# Epoxide hydrolase minibinder: side-chain replacements at the interface, round by round

The target is an epoxide hydrolase from Mesangiospermae; the sequence may be one domain of it.

Target sequence: MNNKAIVDDWRIKLLLPLLWLIDFLLNQKGIASAIFERVKQRENLRNILSSVYGNKESVDDELVEIIREPANSEGALDAFVSIVTGPPGPNPVQLVPKISLPILLLWGDEDPFTPIDGPVGKYFSSLPSQQENVKLFLLEGVGHCPHDDRPELVHEKLLPWLATVSNS

Starting binder, 79 residues: MREKTIIELMKAVKEELKKNPKFDIIYPSSFSLDKESKFYFNGLQITNKKGEIPIYVIFNGGFFFKFFFKLKKKEIKLR

Backbone model:
Amino acid sequence: MNNKAIVDDWRIKLLLPLLWLIDFLLNQKGIASAIFERVKQRENLRNILSSVYGNKESVDDELVEIIREPANSEGALDAFVSIVTGPPGPNPVQLVPKISLPILLLWGDEDPFTPIDGPVGKYFSSLPSQQENVKLFLLEGVGHCPHDDRPELVHEKLLPWLATVSNS
Amino acid sequence: MREKTIIELMKAVKEELKKNPKFDIIYPSSFSLDKESKFYFNGLQITNKKGEIPIYVIFNGGFFFKFFFKLKKKEIKLR
Repeated sequence: MNNKAIVDDWRIKLLLPLLWLIDFLLNQKGIASAIFERVKQRENLRNILSSVYGNKESVDDELVEIIREPANSEGALDAFVSIVTGPPGPNPVQLVPKISLPILLLWGDEDPFTPIDGPVGKYFSSLPSQQENVKLFLLEGVGHCPHDDRPELVHEKLLPWLATVSNS
Repeated sequence: MREKTIIELMKAVKEELKKNPKFDIIYPSSFSLDKESKFYFNGLQITNKKGEIPIYVIFNGGFFFKFFFKLKKKEIKLR
């Protein structure tokens, strides 16, 4: 029962009707198109990227165009809708206990989309104390995209961990 | 989300895994532990020669990473 914390969190349950409404509206093609057109504007993308990167020097015009170019391609609206809609799921709660293989979690401490202290982050940060195969590193000053935000911190934690688990 | 940072990471991981011939292919990926979950994780798939994934490396969050690779439909291989 308590191991379903993400699904059973009363704050998440209070949000379910709103999430359903958001999913319903985004399944309306005209509404979804209007939202997507605003999201993919250059300045809106820059603001979003600036909010999700810890290292603000990583957010430059090149990064903005890397995201904006695919957003103008065929099928981009459908991809956008499929990513932001659908059931929120703590499916890891059911699956991760069944995995005995090495798992490394690299989590940015400045991630605003999946905060380490939010429901998802709390679940994953609890795993190392419950399962010997799970290791988590919280990366200081890192946002939603660790490997692109501060790659040196990712390499610093990942490579030594790989050396220990790959030799077993 | 830059391709350069992923390539550099994959090269570094491959050099570390070079001492163990059971590993073969490293892919940047977005994946879900369950097909029906919308919680996708960014990470590296470290596979053996049979295509099995014996090690999971998971970065937090995957919205922009998945969006980028879903649209590009591109795999980056070092071998």

Nothing here was measured in a lab: the structures are computed, and so are the outcomes, each called from how a structure prediction model scored the interface.

## Helix 1, the N-terminal arm and the end of helix 2

Round 1 made the replacements L9G/K38G in the starting design, the first incumbent. Binder L9, on helix 1, rested against the target's V154 and H155. Binder K38, in a loop, lay along the target's P87 and P88. The pair is predicted to be strongly deleterious, so the incumbent stayed. G9 only grazed H155, G38 had no lasting contact, and the whole pose shifted. Glycine has no side chain to fill the space leucine and lysine had covered, which probably contributed.

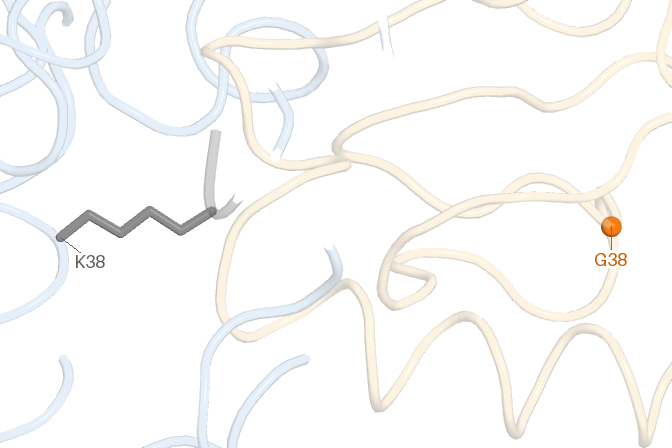
Close-up of K38G with the old binder laid onto the new pose: old side chain gray, new one orange, and no target residue close enough to be drawn. Dashes in these pictures mark polar contacts in a single prediction; only those that persist from model to model count as bonds in the text.

Round 2 tried R2K/F68Y/L71R. Binder R2 formed salt bridges with the target's D60 and D148 and hydrogen-bonded to the backbone of S58 and D148. On helix 2, binder F68 sat against the target's I66 and P70, and L71 against P70 and A76. This combination, too, is predicted to be strongly deleterious, and it was dropped. The model could not settle on a pose, so there are no new contacts to read. Putting arginine's charge beside P70 and A76 is a plausible cause, but nothing separates it from the other two replacements.

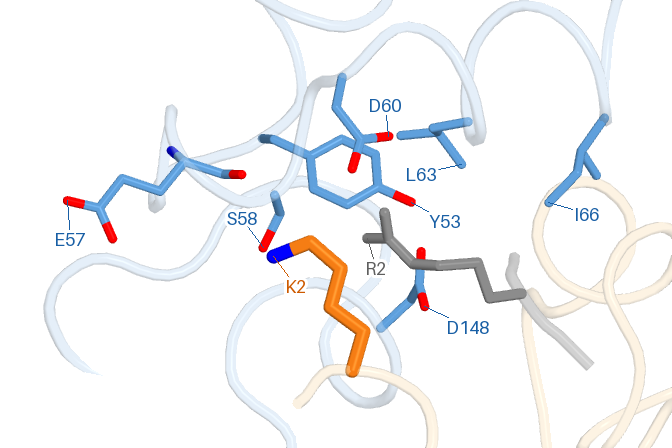
Close-up of R2K, the variant laid onto the earlier design's pose, with the target's Y53, E57, S58, D60, L63, I66 and D148.

Round 3 paired T5Y with N60Q. Binder T5 hydrogen-bonded to the target's D148. Binder N60 was much busier: its backbone paired with L106, and its side chain reached D111 and the backbone of G108 and G143, while also touching W107 and P146. Together the replacements are predicted to be neutral, and the incumbent was kept. Q60 gave up all of those contacts for a hydrogen bond to H144, while Y5 covered D148 and P151. The larger aromatic surface at position 5 may have offset the losses at 60, though the two were never tested apart.

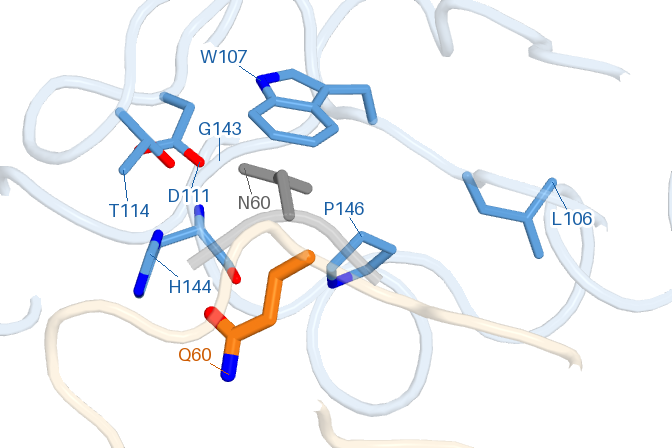
Close-up of N60Q with the target's L106, W107, D111, T114, G143, H144 and P146.

## Strand 3 and the first residue

Round 4 brought S37Q/V57E/G61Q. Binder V57, on strand 3, pressed against the target's L158. Binder S37 just brushed G89, and G61 came near T114 and H144. The set is predicted to be strongly deleterious and went no further. No reliable pose came out of the modelling. Glutamate's negative charge is a poor match for a leucine, so V57E is a reasonable suspect, but only a suspect.

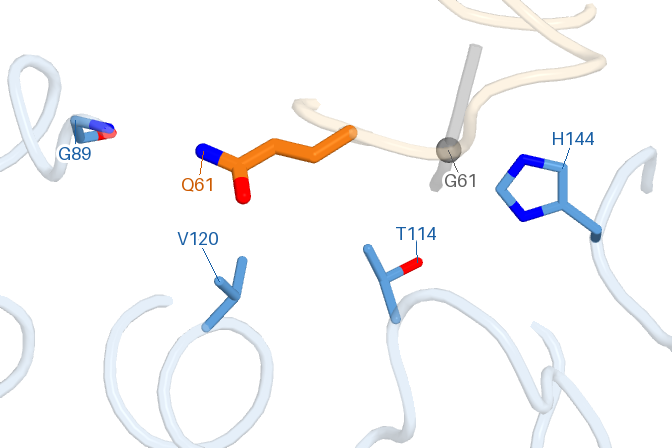
Close-up of G61Q, the variant laid onto the earlier design's pose, with the target's G89, T114, V120 and H144.

Round 5 combined M1K, F64Y and K66L. Binder M1 touched the target's I67 and C145, and its backbone hydrogen-bonded to Y53 and D148. On helix 2, binder F64 lay against V52 and F113, and K66 against I83. The prediction was strongly deleterious, leaving the incumbent in place. K1 and L66 lost their target contacts, Y64 kept only a light touch on F113, and neighboring R2 lost its hydrogen bonds with D148. A charged lysine is less suited than methionine to the apolar surface of I67, which may be part of the reason.

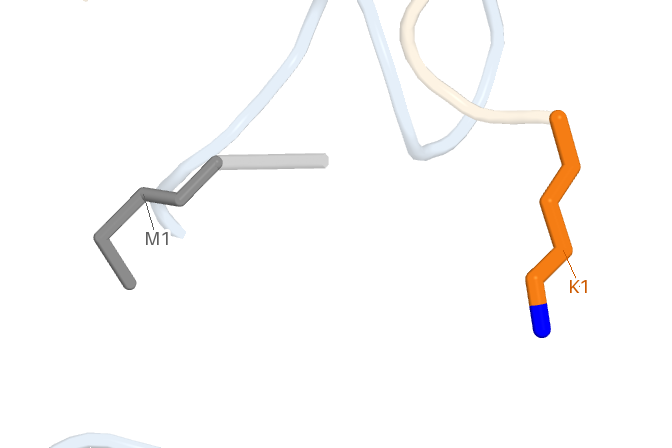
Close-up of M1K with the old binder laid onto the new pose; no target residue is close enough to be drawn.

Round 6 went back to position 1 with M1L/E16R/L71I. The incumbent's M1 and L71 had the contacts already described, and binder E16, on helix 1, lay beside the target's L162 and A163. This set is also predicted to be strongly deleterious and was not adopted. Again the pose was too uncertain to interpret. M1L and L71I both keep an apolar side chain, so E16R, which reverses a charge, is the largest chemical change, but the contacts don't show which replacement mattered.

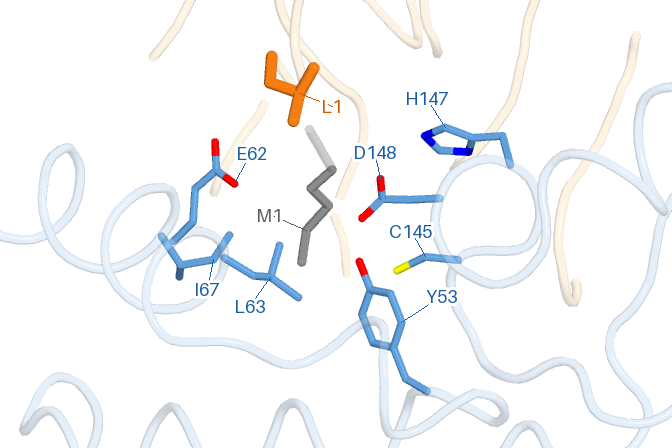
Close-up of M1L, the variant laid onto the earlier design's pose, with the target's Y53, E62, L63, I67, C145, H147 and D148.

## Helix 2 and the target's H147

Round 7 tested I53P/F65E/K66R. Binder I53 only skimmed the target's L101, F65 sat against H147, and K66 lay along I83. The trio is predicted to be beneficial, so all three replacements were carried forward into a new incumbent. P53 still skimmed L101, R66 still covered I83, and E65 stayed near H147 with a lighter touch. Elsewhere, M1 gained contact with Y53 and L63, and the backbone of F63 hydrogen-bonded to H144. A polar, acidic side chain may suit the histidine better than phenylalanine did, although the gain belongs to the set.

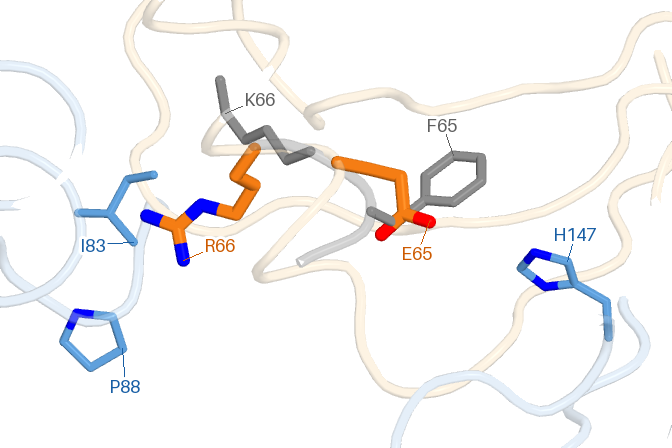
Close-up of K66R and F65E with the target's I83, P88 and H147.

Round 8 placed I6E and D34G in that new incumbent. Binder I6, on helix 1, also rested against the target's H147; D34 had no steady contact. The pair is predicted to be strongly deleterious, and the incumbent held. The model gave no dependable pose. If I6E was responsible, then an acid near H147 is not welcome from every direction: position 6 may need its apolar surface.

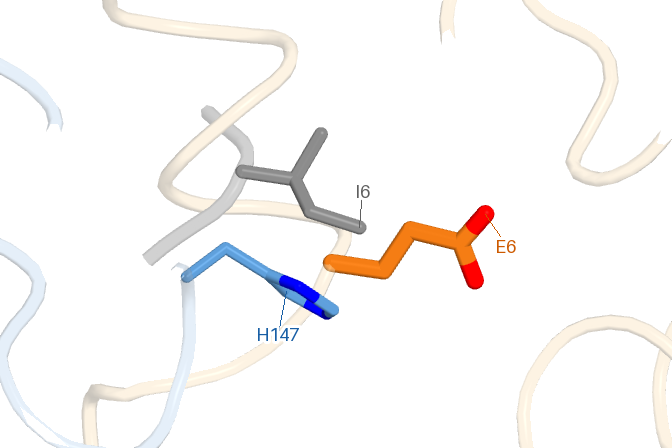
Close-up of I6E with the target's H147.

Round 9 was R2Q/R66K/F67Y. The incumbent's R2 had salt bridges with the target's D60 and D148, R66 lay on I83, and F67 filled an apolar pocket lined by P70, A71, A76, A79, F80 and I83. The outcome is predicted to be strongly deleterious, so R2, R66 and F67 all remained. Q2 hydrogen-bonded to Y53 and still touched D148, K66 kept I83, and Y67 lost P70, A71 and A76 while reaching F36. Glutamine is uncharged and cannot form arginine's salt bridges, a likely part of the loss.

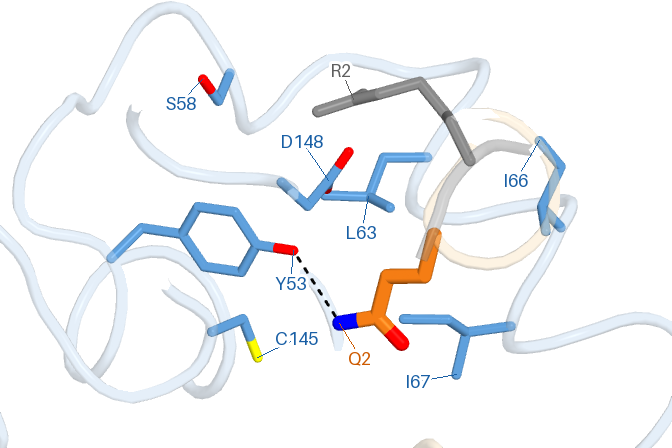
Close-up of R2Q with the target's Y53, S58, L63, I66, I67, C145 and D148.

## The turn at N60, and the arm again

Round 10 introduced E16A/D34N/N60D. Binder E16 covered the target's L162 and A163, D34 touched nothing steadily, and N60 still had the network described in round 3. These replacements are predicted to be deleterious and were set aside. D60 kept its backbone pairing with L106 and the bond to G108's backbone, and gained a hydrogen bond to T114, but it lost the one to G143 and sat close to D111. A16 shrank back to a faint contact with L159. Repulsion between two negative charges, D60 and the target's D111, is the likeliest cost.

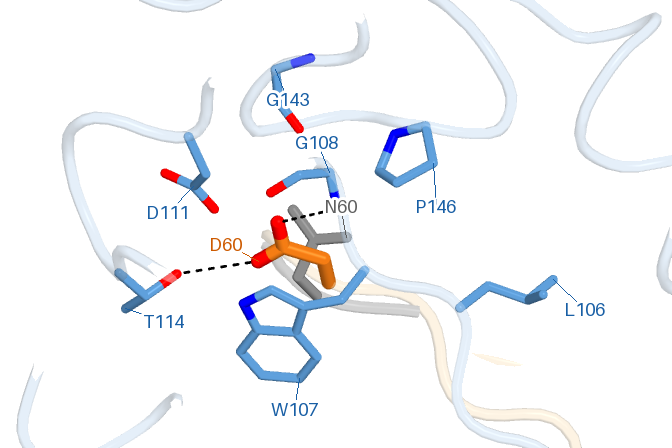
Close-up of N60D with the target's L106, W107, G108, D111, T114, G143 and P146.

Round 11 tried R2M/F59Y/F64L. R2 was again the incumbent's salt-bridging arginine. Binder F59, on strand 3, touched the target's L106, P146, H147 and V154, while F64 sat among L49, V52, I67, H144 and C145. The combination is predicted to be strongly deleterious, and none of it was kept. With no trustworthy pose, the contacts explain nothing directly. Methionine does remove the positive charge facing D60 and D148, which probably hurt.

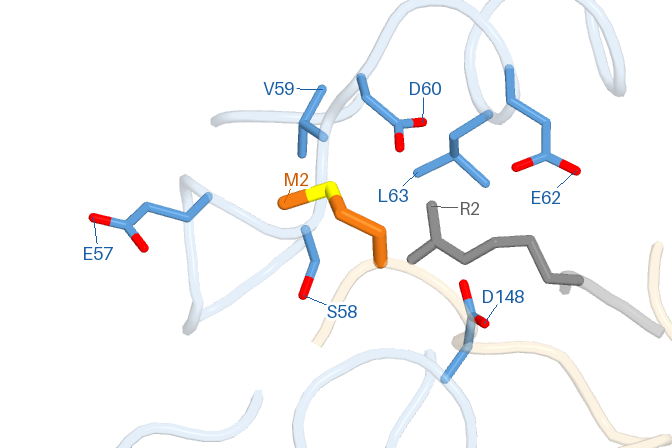
Close-up of R2M, the variant laid onto the earlier design's pose, with the target's E57, S58, V59, D60, E62, L63 and D148.

Round 12 made E8K, N42E and L71P. Binder E8 and N42 had only marginal contact with the target's H155 and H147, whereas L71 was set against P70, G75 and A76. The set is predicted to be deleterious, and the incumbent stayed as it was. K8 was still marginal, E42 and P71 had no steady contact, and M1 moved off Y53, L63 and I67 onto H147. A new salt bridge from binder K4 to E62 did not make up for this. Proline is smaller than leucine, so lost apolar cover at 71 is a fair guess.

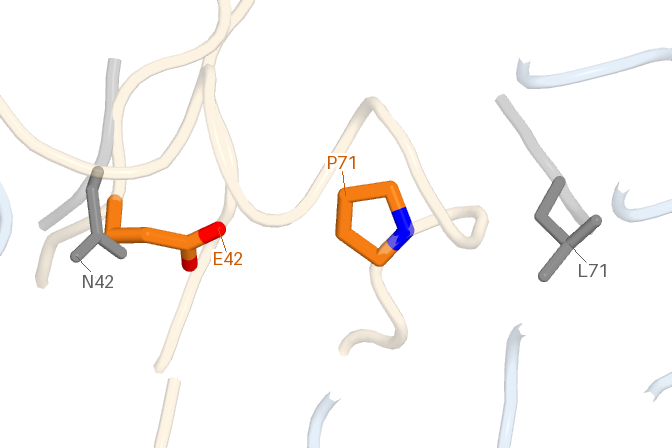
Close-up of L71P and N42E with the old binder laid onto the new pose; no target residue is close enough to be drawn.

## Helix 1 and the neighboring loops

Round 13 returned to helix 1 with L9V, joined by P54Q. In the incumbent, binder L9 rested on the target's H155, and P54 just met L101. The pair is predicted to be beneficial, and both replacements were carried forward. V9 held its place on H155, and Q54 lightly met L101 and P102. T5 gained a hydrogen bond to H147 and V13 a contact with L158, though the backbones of M1 and R2 lost their hydrogen bonds to D148. Valine is smaller but still apolar, which may be all position 9 requires.

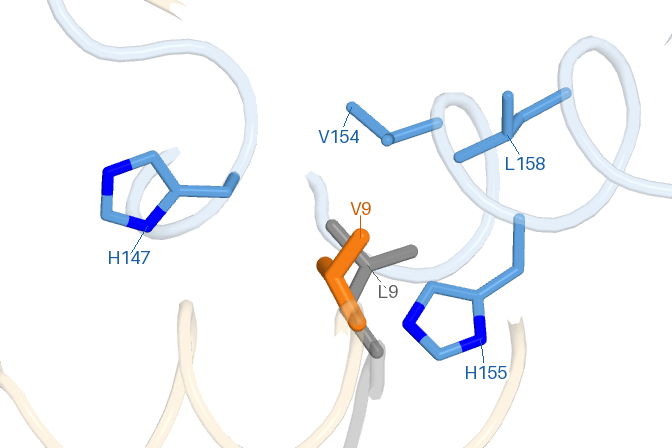
Close-up of L9V with the target's H147, V154, H155 and L158.

Round 14 changed E15K/P21K/Q45I, three binder positions with no steady target contact. The set is predicted to be neutral, so the incumbent was retained. None of the new side chains found a partner on the target, and a few contacts elsewhere, including T5 with H147, were lost. Side chains this far from the target would be expected to have little direct effect.

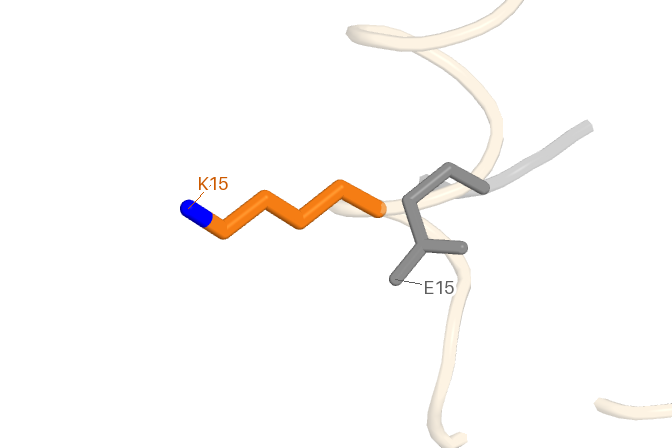
Close-up of E15K; no target residue is close enough to be drawn.

Round 15 was I6Y/L17Y/L33E. Binder I6 touched the target's H147, L17 touched L162, and L33, in a loop, touched I99. Together they are predicted to be deleterious and were not taken up. Y6 stayed on H147, and Y17 even gained a hydrogen bond to the backbone of L162 plus contact with S166. E33, however, lost I99 altogether, and E16 came away from L162 and A163. A charged side chain is a poor partner for isoleucine, so L33E is the likelier fault.

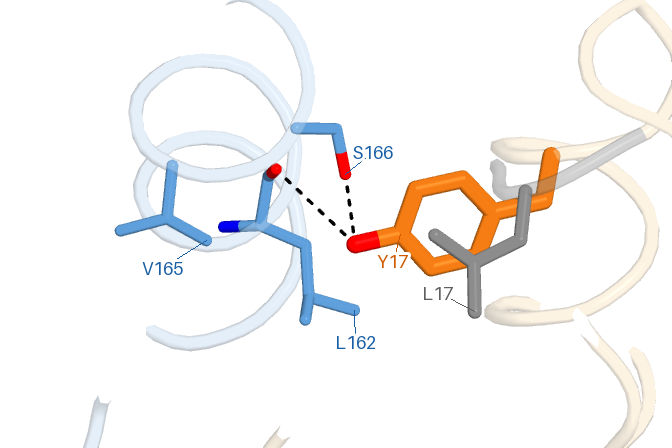
Close-up of L17Y with the target's L162, V165 and S166.

## Outlying positions, the 33 loop and helix 2

Round 16 made P28N, S29P and K49E, all at binder positions without steady target contact. The trio is predicted to be beneficial, and all three were carried forward. The new residues touched nothing on the target either. What changed was the arm: M1's backbone regained hydrogen bonds to Y53 and D148, and R2 added a salt bridge to E62. How such distant replacements led to that, the contacts do not say.

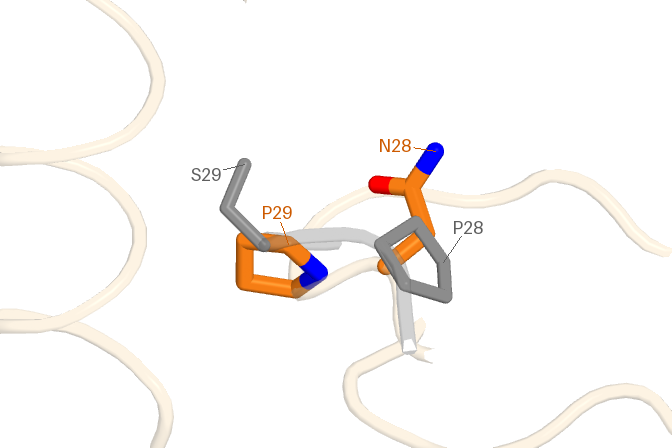
Close-up of P28N and S29P; no target residue is close enough to be drawn.

Round 17 tried L33F/G62E/K70P on that incumbent. Binder L33 met the target's I99, G62's backbone hydrogen-bonded to H144, and K70 hydrogen-bonded to S82 while lying along A79 and I83. The set is predicted to be deleterious, and the incumbent stood. F33 moved to V96 and P97, E62 merely skimmed H144, and P70 kept only A79. Proline's side chain cannot form the hydrogen bond lysine made to S82, one probable cost among several.

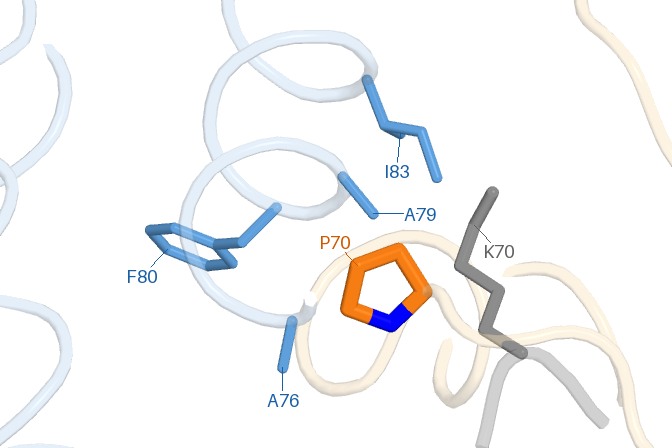
Close-up of K70P with the old binder laid onto the new pose, and the target's A76, A79, F80 and I83.

## The finished design

The best design overall is the incumbent from round 16: the start plus I53P/F65E/K66R, L9V/P54Q and P28N/S29P/K49E. Taken together, these are predicted to be strongly beneficial relative to the start.

Final sequence: MREKTIIEVMKAVKEELKKNPKFDIIYNPSFSLDKESKFYFNGLQITNEKGEPQIYVIFNGGFFERFFFKLKKKEIKLR

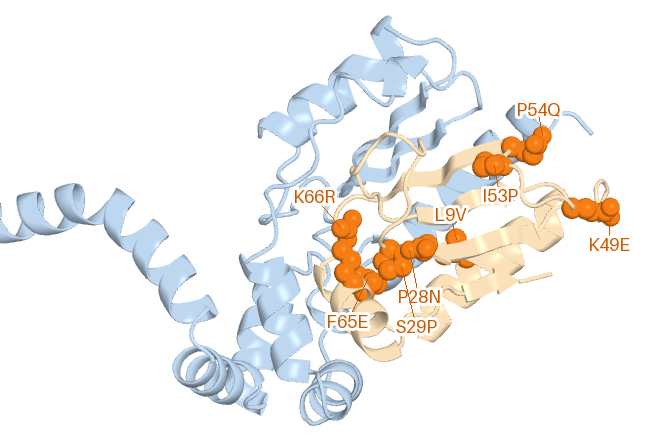
The whole final complex, target pale blue and binder pale orange, with the side chains that differ from the start shown as orange spheres.

## What this target wants from a binder

The predictions favor an arginine at position 2, facing the target's acidic D60, E62 and D148. Lysine, glutamine and methionine there all came in strongly deleterious sets, so positive charge alone may not be enough. Methionine at position 1 also looks worth keeping, since neither lysine nor leucine appeared in a successful set.

Helix 1 is favored with apolar side chains facing H147, V154, L158 and L162. Position 9 accepted valine but not, it seems, glycine; position 6 is best left as isoleucine. On strand 3, V57 and F59 belong against apolar neighbors, beside a backbone pairing with P102, L104 and L106.

N60 suits its polar turn. Glutamine there was part of a neutral set, while aspartate brought a like charge close to D111.

On helix 2, the predictions favor F64, F67, F68 and L71 for the apolar surface from L49 to F80, K70 for S82, and a glutamate at 65 near H147. Arginine at 66 came in with a beneficial set, but its own share is unknown.

What to avoid is charge against apolar patches, negative charge near D111, and glycine or proline where a side chain does the work. Most replacements were tested in company, so these are leanings rather than rules, and whether the design truly binds remains unknown.